# Side-chain changes in a minibinder against a DUF4286 domain-containing protein

The surface covered by the binder consisted mainly of β-strands, bordered by loops and helices, on a DUF4286 domain-containing protein from the Bacteroidota/Chlorobiota group.

Target sequence: MVLYNVTVGIDIDVEEEWLNWMREHHIPAVMNTGMFIEHKIFKVLSQEEEQSVSYSIQYFAENIDKVVEYLNSYAPPLVEAHRARYKDRHVAFRTLLEEVQ

Starting minibinder, 67 residues: SEEERRLVQREFSKLRVKVLKILRKRKELGDDKWKKLARKEFDKFQKKYGEFSGFVIRLYPLLDEIQ

Folding the sequences together gives this model.
Amino acid sequence: MVLYNVTVGIDIDVEEEWLNWMREHHIPAVMNTGMFIEHKIFKVLSQEEEQSVSYSIQYFAENIDKVVEYLNSYAPPLVEAHRARYKDRHVAFRTLLEEVQ
Amino acid sequence: SEEERRLVQREFSKLRVKVLKILRKRKELGDDKWKKLARKEFDKFQKKYGEFSGFVIRLYPLLDEIQ
Repeated sequence: MVLYNVTVGIDIDVEEEWLNWMREHHIPAVMNTGMFIEHKIFKVLSQEEEQSVSYSIQYFAENIDKVVEYLNSYAPPLVEAHRARYKDRHVAFRTLLEEVQ
Repeated sequence: SEEERRLVQREFSKLRVKVLKILRKRKELGDDKWKKLARKEFDKFQKKYGEFSGFVIRLYPLLDEIQ
């Protein structure tokens, strides 16, 4: 199993609106690609910024090939929709985590 | 152990905050500089915690996909 983790720093004055949009529109759109089997969203509890908060949006895929297909075939317009809506109000980075035994 | 897992999770949360701070300065730093700084932070974390006793994690930062 592979975890596609998106870490977003979002300005506090748009946090509530962004979270609603994430839950109602963006996360469903990512899940509807069929590339991920589960998702979770966490608020990062570290309080190092007064004007922004951080979230971890986690998408679980069966294998790395599903994430690669997502990134190549589906991600560009989805990433752009988020970027365009929250331009200059957010920063984001992405990591892949491999489940090991 | 659960204590080791909690330590790694806490340190990963700290890593997230550090990388977000670098990203907020990306225009000031320029593409080459911020990517190098971010990669350095991921490499330090992976080296120290990637194979922490009884717990293994692999991180693949997607810096070319960062906005």

All structures and outcomes described here were computed, and none was measured in the laboratory. Each mutant was made from, and compared with, the working design, meaning the best design up to that point.

## 1. Positions 12, 24, 58 and 66

Threonine in place of Phe12, histidine in place of Arg24, methionine in place of Arg58 and lysine in place of Ile66 probably left the binder binding less tightly, according to the prediction. Neither this mutant nor the starting design could be placed reliably on the target, so contacts offered no explanation.

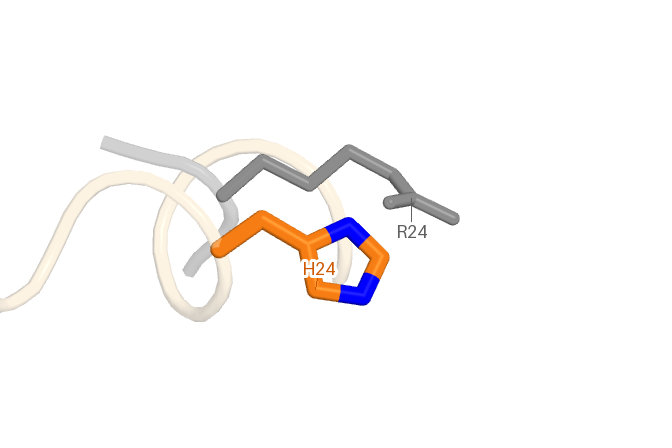
Histidine (orange) in place of Arg24 (gray), with the old binder laid onto the new pose; no target residue, elsewhere blue, is near enough to be drawn. The close-ups each come from a single predicted structure, whose polar contacts are dashed; the discussion ignores those that don't recur across predictions.

## 2. Positions 17, 23 and 66

Isoleucine in place of Val17, glycine in place of Leu23 and valine in place of Ile66 were expected to lower affinity, and the starting design was kept. The binding mode was again uncertain. Glycine is poorly suited to helices and may have destabilized the binder's first one.

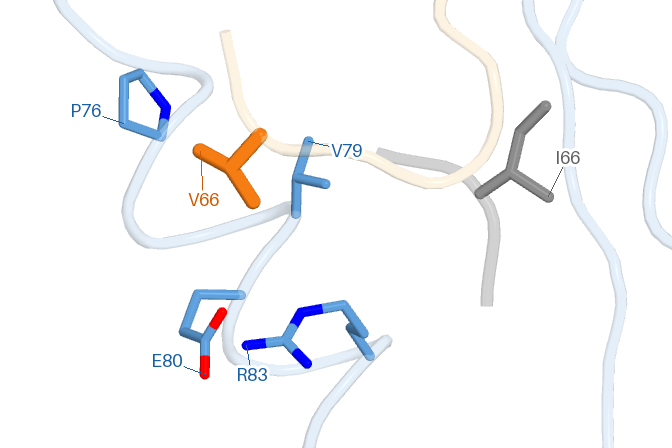
Valine in place of Ile66 near target Pro76, Val79, Glu80 and Arg83, with the old binder laid onto the new pose.

## 3. Positions 56, 59 and 60

Serine in place of Val56, isoleucine in place of Leu59 and threonine in place of Tyr60 yielded a tighter predicted binder, which became the working design. A well-defined complex now emerged. Binder Ser56 lay against target Val100, their backbones hydrogen bonded, while Thr60 bonded likewise to target Leu96 and Ile59 rested on target Thr95 and Leu97.

This pattern suggested that the binder's strand had paired with a target strand. Isoleucine and threonine branch at the β-carbon and favor an extended backbone, which may have helped, although no change was tested alone.

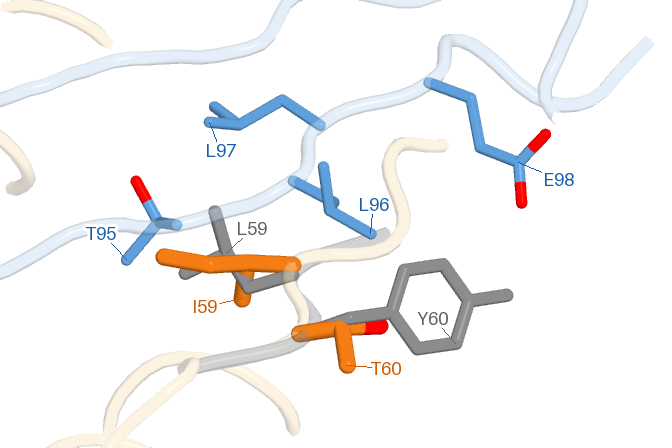
Threonine in place of Tyr60 and isoleucine in place of Leu59, beside target Thr95 through Glu98.

## 4. Positions 23 and 59

In the model, isoleucine in place of Leu23 and phenylalanine in place of Ile59 probably left the binder less tightly bound. Leu23 had covered target Val91 and Phe93, and Ile59 target Thr95 and Leu97, but the mutant had no dependable placement. β-branching may have suited the helix poorly, or the aromatic ring may have crowded the paired strands.

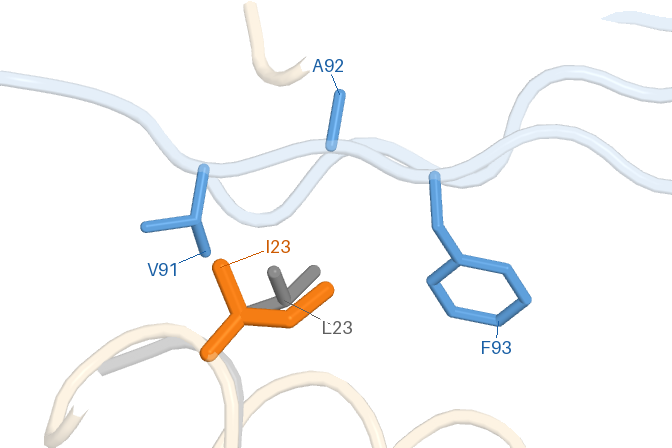
Isoleucine in place of Leu23, with target Val91, Ala92 and Phe93.

## 5. Positions 12, 26 and 56

Alanine in place of Phe12, proline in place of Arg26 and threonine in place of Ser56 were expected to lower affinity sharply. No reliable complex resulted. Alanine removed the ring that had covered target Leu97, and threonine added bulk beside target Val100. Arg26 had only grazed target Val91, so any harm from proline more likely came from disrupting the helix.

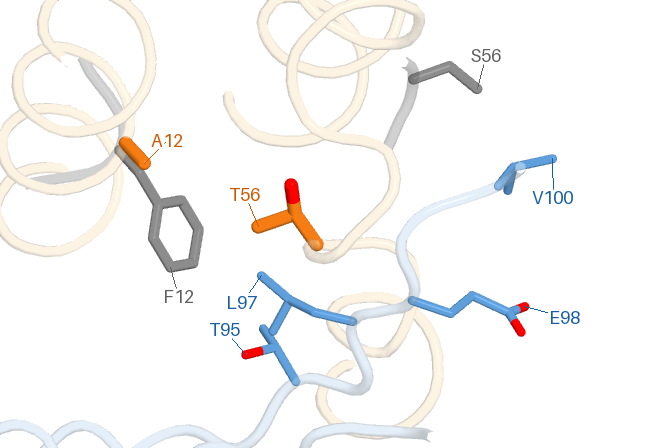
Threonine in place of Ser56 and alanine in place of Phe12, laid onto the earlier pose beside target Thr95, Leu97, Glu98 and Val100.

## 6. Positions 55, 56, 57 and 65

Alanine in place of Phe55, methionine in place of Ser56, glutamate in place of Ile57 and proline in place of Glu65 yielded a far looser predicted binder. Its position on the target was unresolved. Phe55 had rested against target Glu99, and Ile57 had brushed target Glu98 and Glu99. Removing the ring and bringing a negative charge to this acidic stretch were both plausible causes.

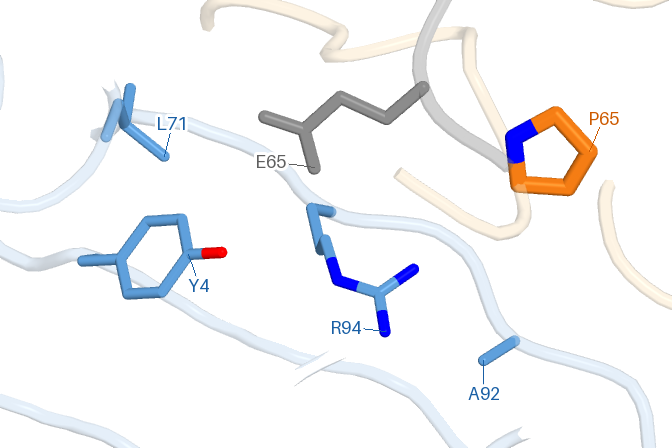
Proline in place of Glu65, laid onto the earlier pose near target Tyr4, Leu71, Ala92 and Arg94.

## 7. Positions 56 and 62

Methionine in place of Ser56 and glutamine in place of Leu62 probably weakened binding, as modelled. Leu62 had nestled against target Tyr4, Arg94 and Leu96, with a backbone hydrogen bond to that arginine. Glutamine could in principle keep the bond but would suit the nonpolar packing less well. The mutant could not be placed with confidence, and methionine may have shared the blame.

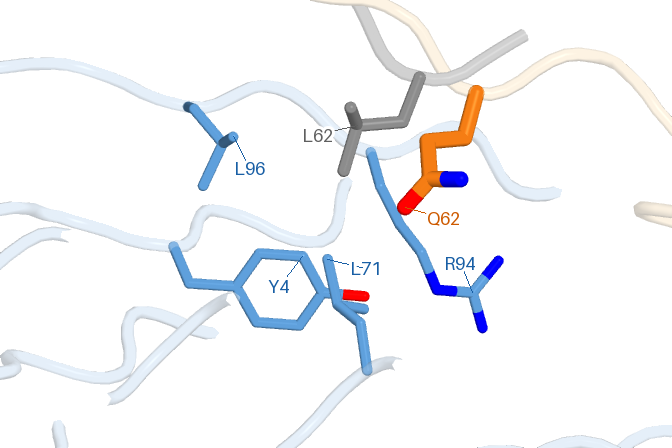
Glutamine in place of Leu62, with target Tyr4, Leu71, Arg94 and Leu96.

## 8. Positions 5, 56, 58 and 67

Lysine in place of both Arg5 and Arg58, methionine in place of Ser56 and tryptophan in place of Gln67 were expected to lower affinity. Arg5 had formed a salt bridge with target Glu99, and Arg58 a backbone hydrogen bond with target Glu98; the new contacts were uncertain. Both lysines preserved the charge, leaving the added bulk at 56 or 67 as one possible explanation.

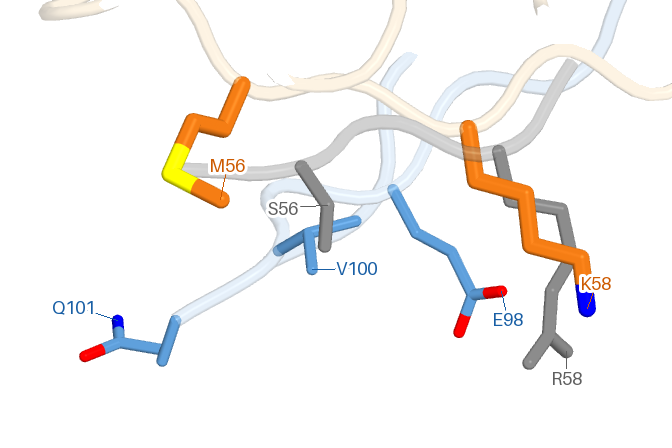
Methionine in place of Ser56 and lysine in place of Arg58, with target Glu98, Val100 and Gln101.

## 9. Positions 24, 26, 56 and 59

Tyrosine in place of Arg24, glycine in place of Arg26, asparagine in place of Ser56 and leucine in place of Ile59 yielded a much looser binder in the model. No clear binding mode remained. Arg24 had hydrogen bonded to target Ser52 while leaning on target Val91, a dual role that a rigid ring might not reproduce. Glycine may also have weakened the helix, and leucine removed β-branching from the strand.

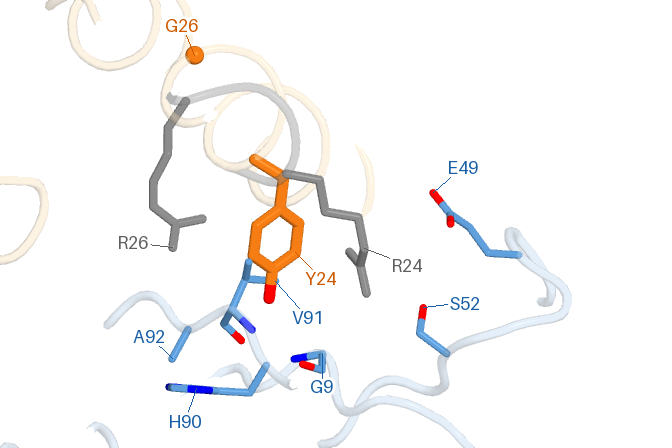
Tyrosine in place of Arg24 and glycine in place of Arg26, laid onto the earlier pose near target Glu49, Ser52 and Val91.

## 10. Positions 23, 59 and 60

Isoleucine in place of both Leu23 and Thr60, with tyrosine in place of Ile59, probably left the binder bound less tightly in the prediction. As in mutant 4, isoleucine at 23 accompanied an aromatic residue at 59, and the placement became unreliable. Packing against target Val91 and Phe93, or against Thr95 and Leu97, may have suffered, but these effects could not be separated.

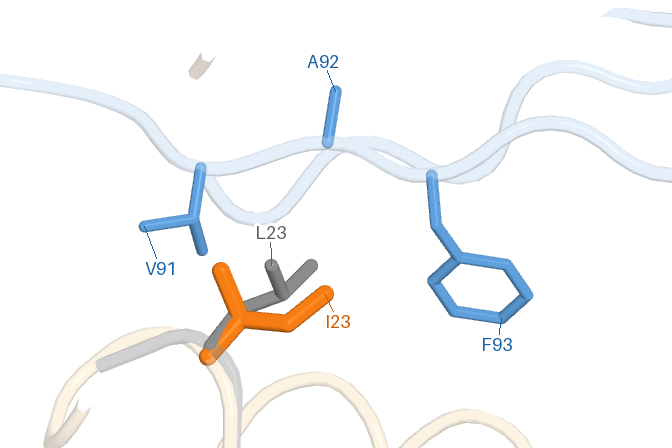
Isoleucine in place of Leu23, beside target Val91, Ala92 and Phe93.

## 11. Positions 19, 24 and 58

Methionine in place of Val19, leucine in place of Arg24 and glutamate in place of Arg58 were expected to reduce affinity greatly. Val19 had contacted target Phe93, but the mutant's interface was undefined. Leucine could not supply arginine's side-chain hydrogen bonding near target Ser52, and the charge reversal at 58 may have introduced repulsion from target Glu98.

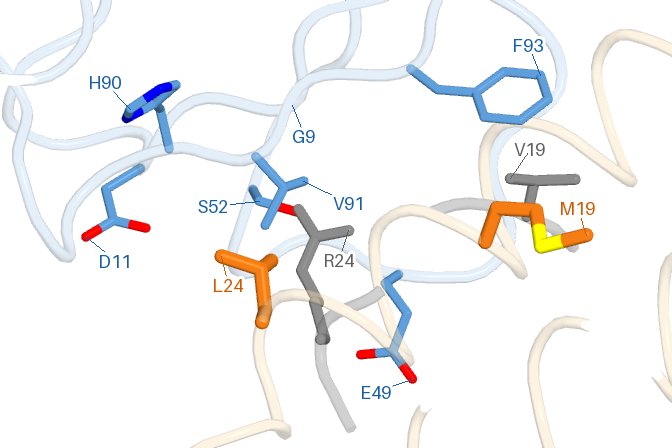
Leucine in place of Arg24 and methionine in place of Val19, with target Ser52, Val91 and Phe93.

## 12. Positions 16, 19, 39 and 53

Glutamine in place of Arg16, isoleucine in place of Val19, tyrosine in place of Arg39 and glycine in place of Ser53 yielded a far tighter predicted binder, and all four were carried forward. Gln16 kept arginine's packing against target Thr7 and Phe93 and its hydrogen bond to the target's Ser56, while adding a hydrogen bond to target Thr7. Ile19 stayed on target Phe93, and binder Leu20 gained contact with target Val8.

The shorter, neutral amide may have fitted the polar groups of the target's sheet better, and isoleucine offered more nonpolar surface. Positions 39 and 53 had no persistent target contact before or after, but could have acted through the binder's fold. The gain could not be assigned to one change.

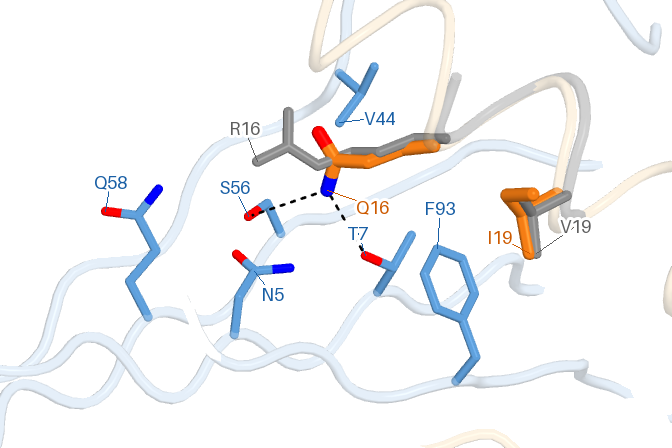
Glutamine in place of Arg16 and isoleucine in place of Val19, with target Asn5, Thr7, Ser56 and Phe93.

## 13. Positions 56 and 61

Leucine in place of binder Ser56 and tyrosine in place of Pro61 probably left modelled binding much weaker. The complex lost its defined arrangement. Ser56 had paired with target Val100, where a larger residue may have fitted poorly. Pro61 had only skimmed target Arg94 and Thr95, though its rigidity may have shaped the strand.

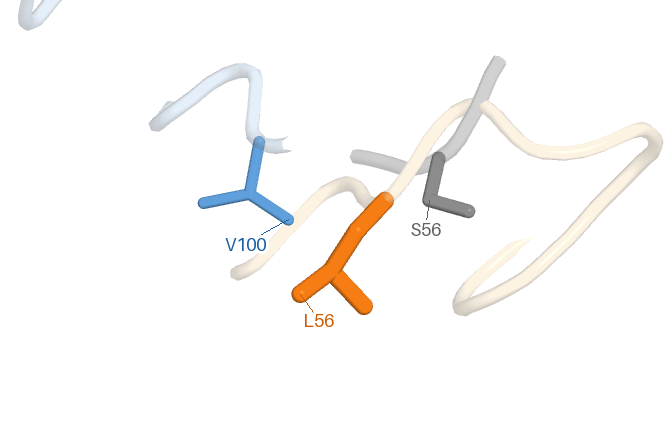
Leucine in place of binder Ser56, next to target Val100.

## 14. Positions 23, 65 and 67

Tyrosine in place of both Leu23 and Gln67, with leucine in place of Glu65, was expected to lower affinity substantially. Tyr23 retained target Val91 but lost Phe93. Leu65 met target Leu71 and gave up a backbone hydrogen bond to target Arg94, while Tyr67 traded packing against target Arg83 for a glancing contact with Val79.

Binder Leu20 also lost target Val8 and Gly9, and binder Ile66 lost target Phe93. These wider losses suggested a disturbed hydrophobic center, for which a new contact at the rim did not compensate.

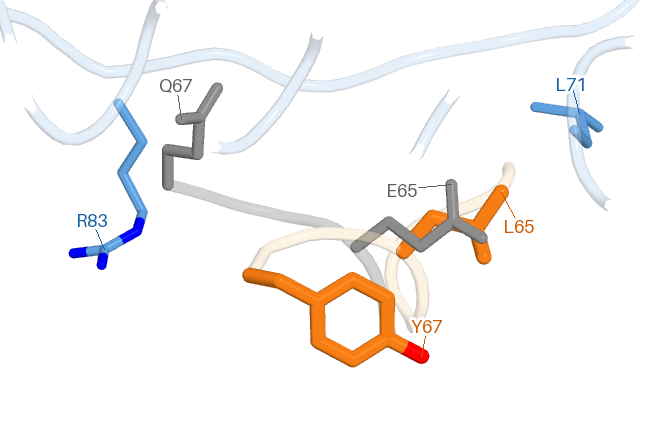
Tyrosine in place of Gln67 and leucine in place of Glu65 near target Leu71 and Arg83, with the old binder laid onto the new pose.

## 15. Positions 5 and 57

Histidine in place of Arg5 and asparagine in place of Ile57 yielded a far looser computed binder. The shorter, mostly neutral histidine lost the salt bridge to target Glu99, and binder Ile66 left target Phe93. Asn57, like isoleucine, made only marginal contact around target Glu98, so any cost there may have reflected its weaker preference for strands.

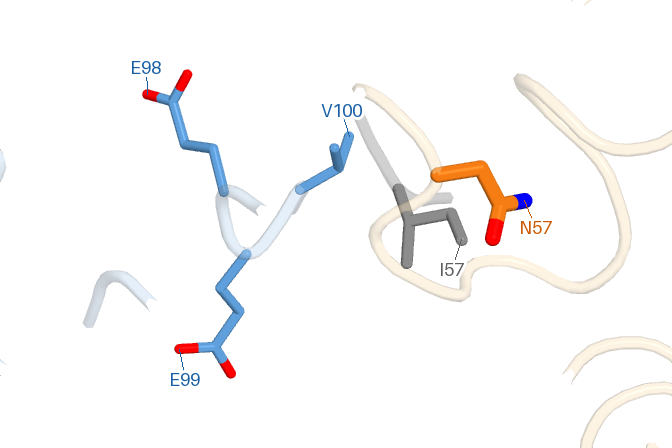
Asparagine in place of Ile57, with target Glu98, Glu99 and Val100.

## 16. Positions 16, 17 and 19

Leucine in place of Gln16, glutamate in place of Val17 and methionine in place of Ile19 probably left the binder far less tightly bound, as predicted. Leu16 kept the packing against target Thr7 and Phe93 but lost the hydrogen bonds to target Thr7 and Ser56. Met19 still touched target Phe93.

Glu17 engaged target Val44 and Ser46 and hydrogen bonded to target Ser54, all of which valine had scarcely reached, but it also lay near target Glu48. That repulsion, the missing bonds at 16 and the loss of binder Arg5's salt bridge may have outweighed the added contacts.

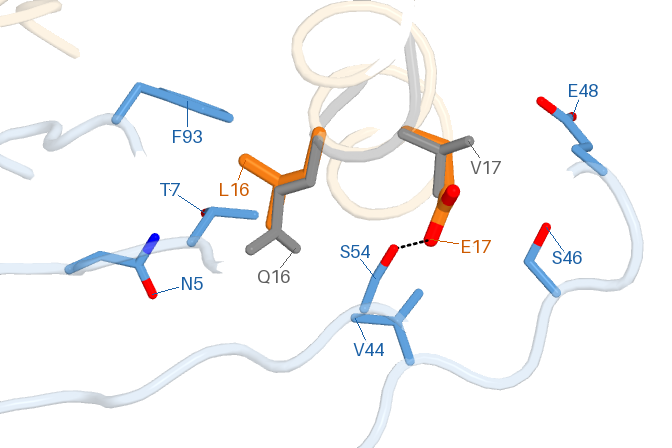
Leucine in place of Gln16 and glutamate in place of Val17, with target Thr7, Val44, Glu48, Ser54 and Phe93.

## 17. Positions 13 and 42

Glutamate in place of Ser13 and isoleucine in place of Phe42 were expected to lower affinity markedly. Phe42 had reached from the binder's second helix to target Phe93 and Thr95, whereas isoleucine made no lasting contact. Binder Leu62 also lost target Leu96. Firmer contacts of Glu13 with target Val44 and of binder Leu63 with target Phe93 did not compensate, suggesting that the ring's reach mattered.

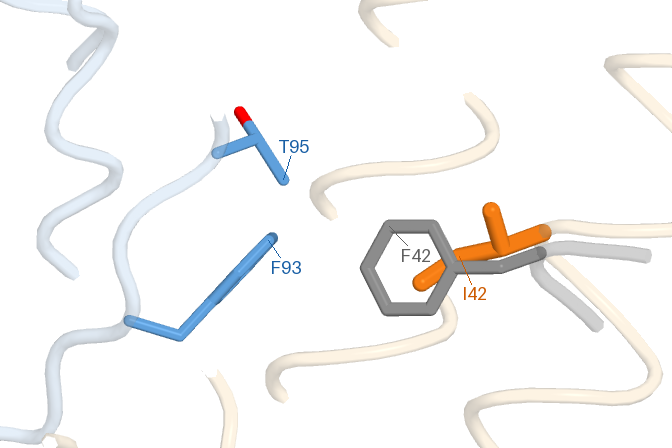
Isoleucine in place of Phe42, with target Phe93 and Thr95.

## 18. Positions 12, 23, 63 and 67

Serine in place of Phe12, methionine in place of Leu23, phenylalanine in place of Leu63 and glycine in place of Gln67 yielded a much looser predicted binder. It had no trustworthy placement. Serine and glycine removed side chains that had rested on target Leu97 and Arg83, respectively, and flexible methionine may have covered target Val91 and Phe93 less snugly than leucine.

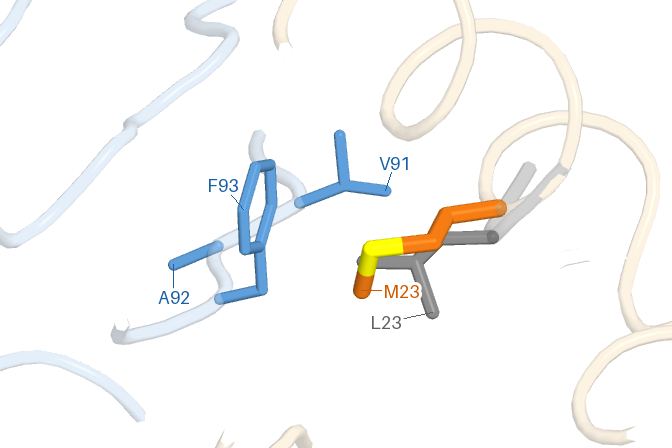
Methionine in place of Leu23, with target Val91, Ala92 and Phe93.

## 19. Positions 12 and 67

Tryptophan in place of Phe12 and asparagine in place of Gln67 probably left the binder more tightly bound in the model, and both changes were kept. Trp12 retained target Leu97 and extended onto Thr95, while the shorter Asn67 only grazed target Arg83. Binder Val17 gained target Glu49, although Arg5 lost its salt bridge to target Glu99 and Ile66 left target Phe93.

The broader ring was the likelier source of the gain, though it was not tested alone. Neither lost contact appeared essential, so the same losses may not fully explain mutant 15.

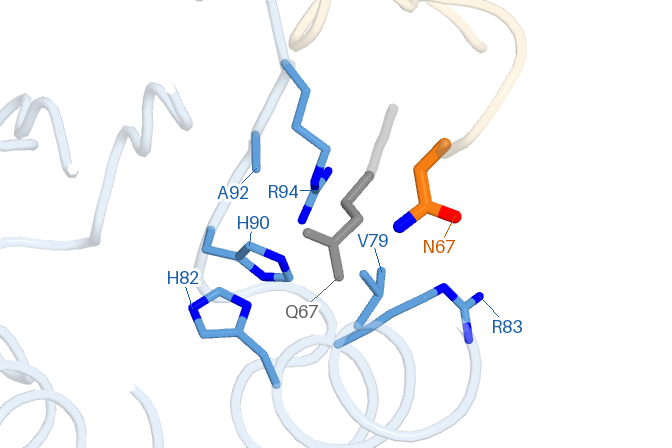
Asparagine in place of Gln67, with target Val79, His82, Arg83 and Arg94.

## The final design and the target's preferences

Mutant 19 was the best design overall and was predicted to bind far more tightly than the start. It combined the changes of mutants 3, 12 and 19.

Final sequence: SEEERRLVQREWSKLQVKILKILRKRKELGDDKWKKLAYKEFDKFQKKYGEFGGFSIRITPLLDEIN

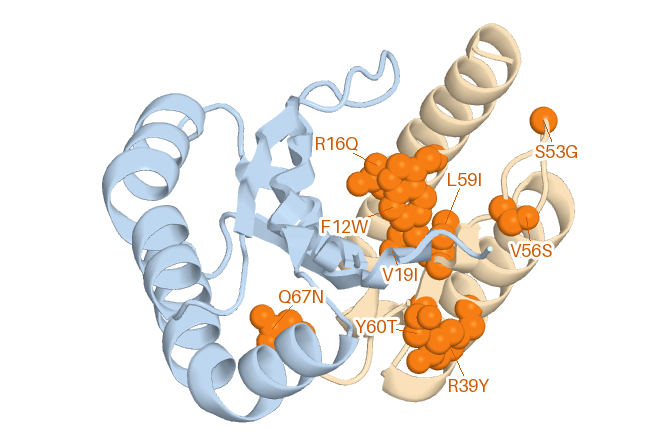
The final complex, with the target pale blue, the binder pale orange and side chains that differ from the start as orange spheres.

The predictions favored backbone pairing along the target's last strand and the loop beyond, with binder Ser56, Arg58, Thr60 and Leu62 bonded to target Val100, Glu98, Leu96 and Arg94, respectively. The preferred side chains were a small serine at 56, β-branched residues at 57, 59 and 60, and a nonpolar leucine at 62.

They also favored hydrophobic cover for target Val91, Phe93, Thr95 and Leu97, supplied by large aromatic residues at binder positions 12 and 42 and aliphatic ones at 19, 20, 23 and 59. Polar partners bordered this patch: binder Gln16 for target Asn5 and Thr7, Lys21 for target Glu48, and Arg24 for target Ser52.

Because changes always came in groups, individual preferences remained inferences. On that basis, the predictions argued against smaller residues at 12 or 42, larger ones at 56, aromatic rings at 23 or 59, and loss of hydrogen bonding at 16 or 24. They also disfavored glycine or proline in the binder's first helix and negative charge near target Glu48, Glu98 or Glu99.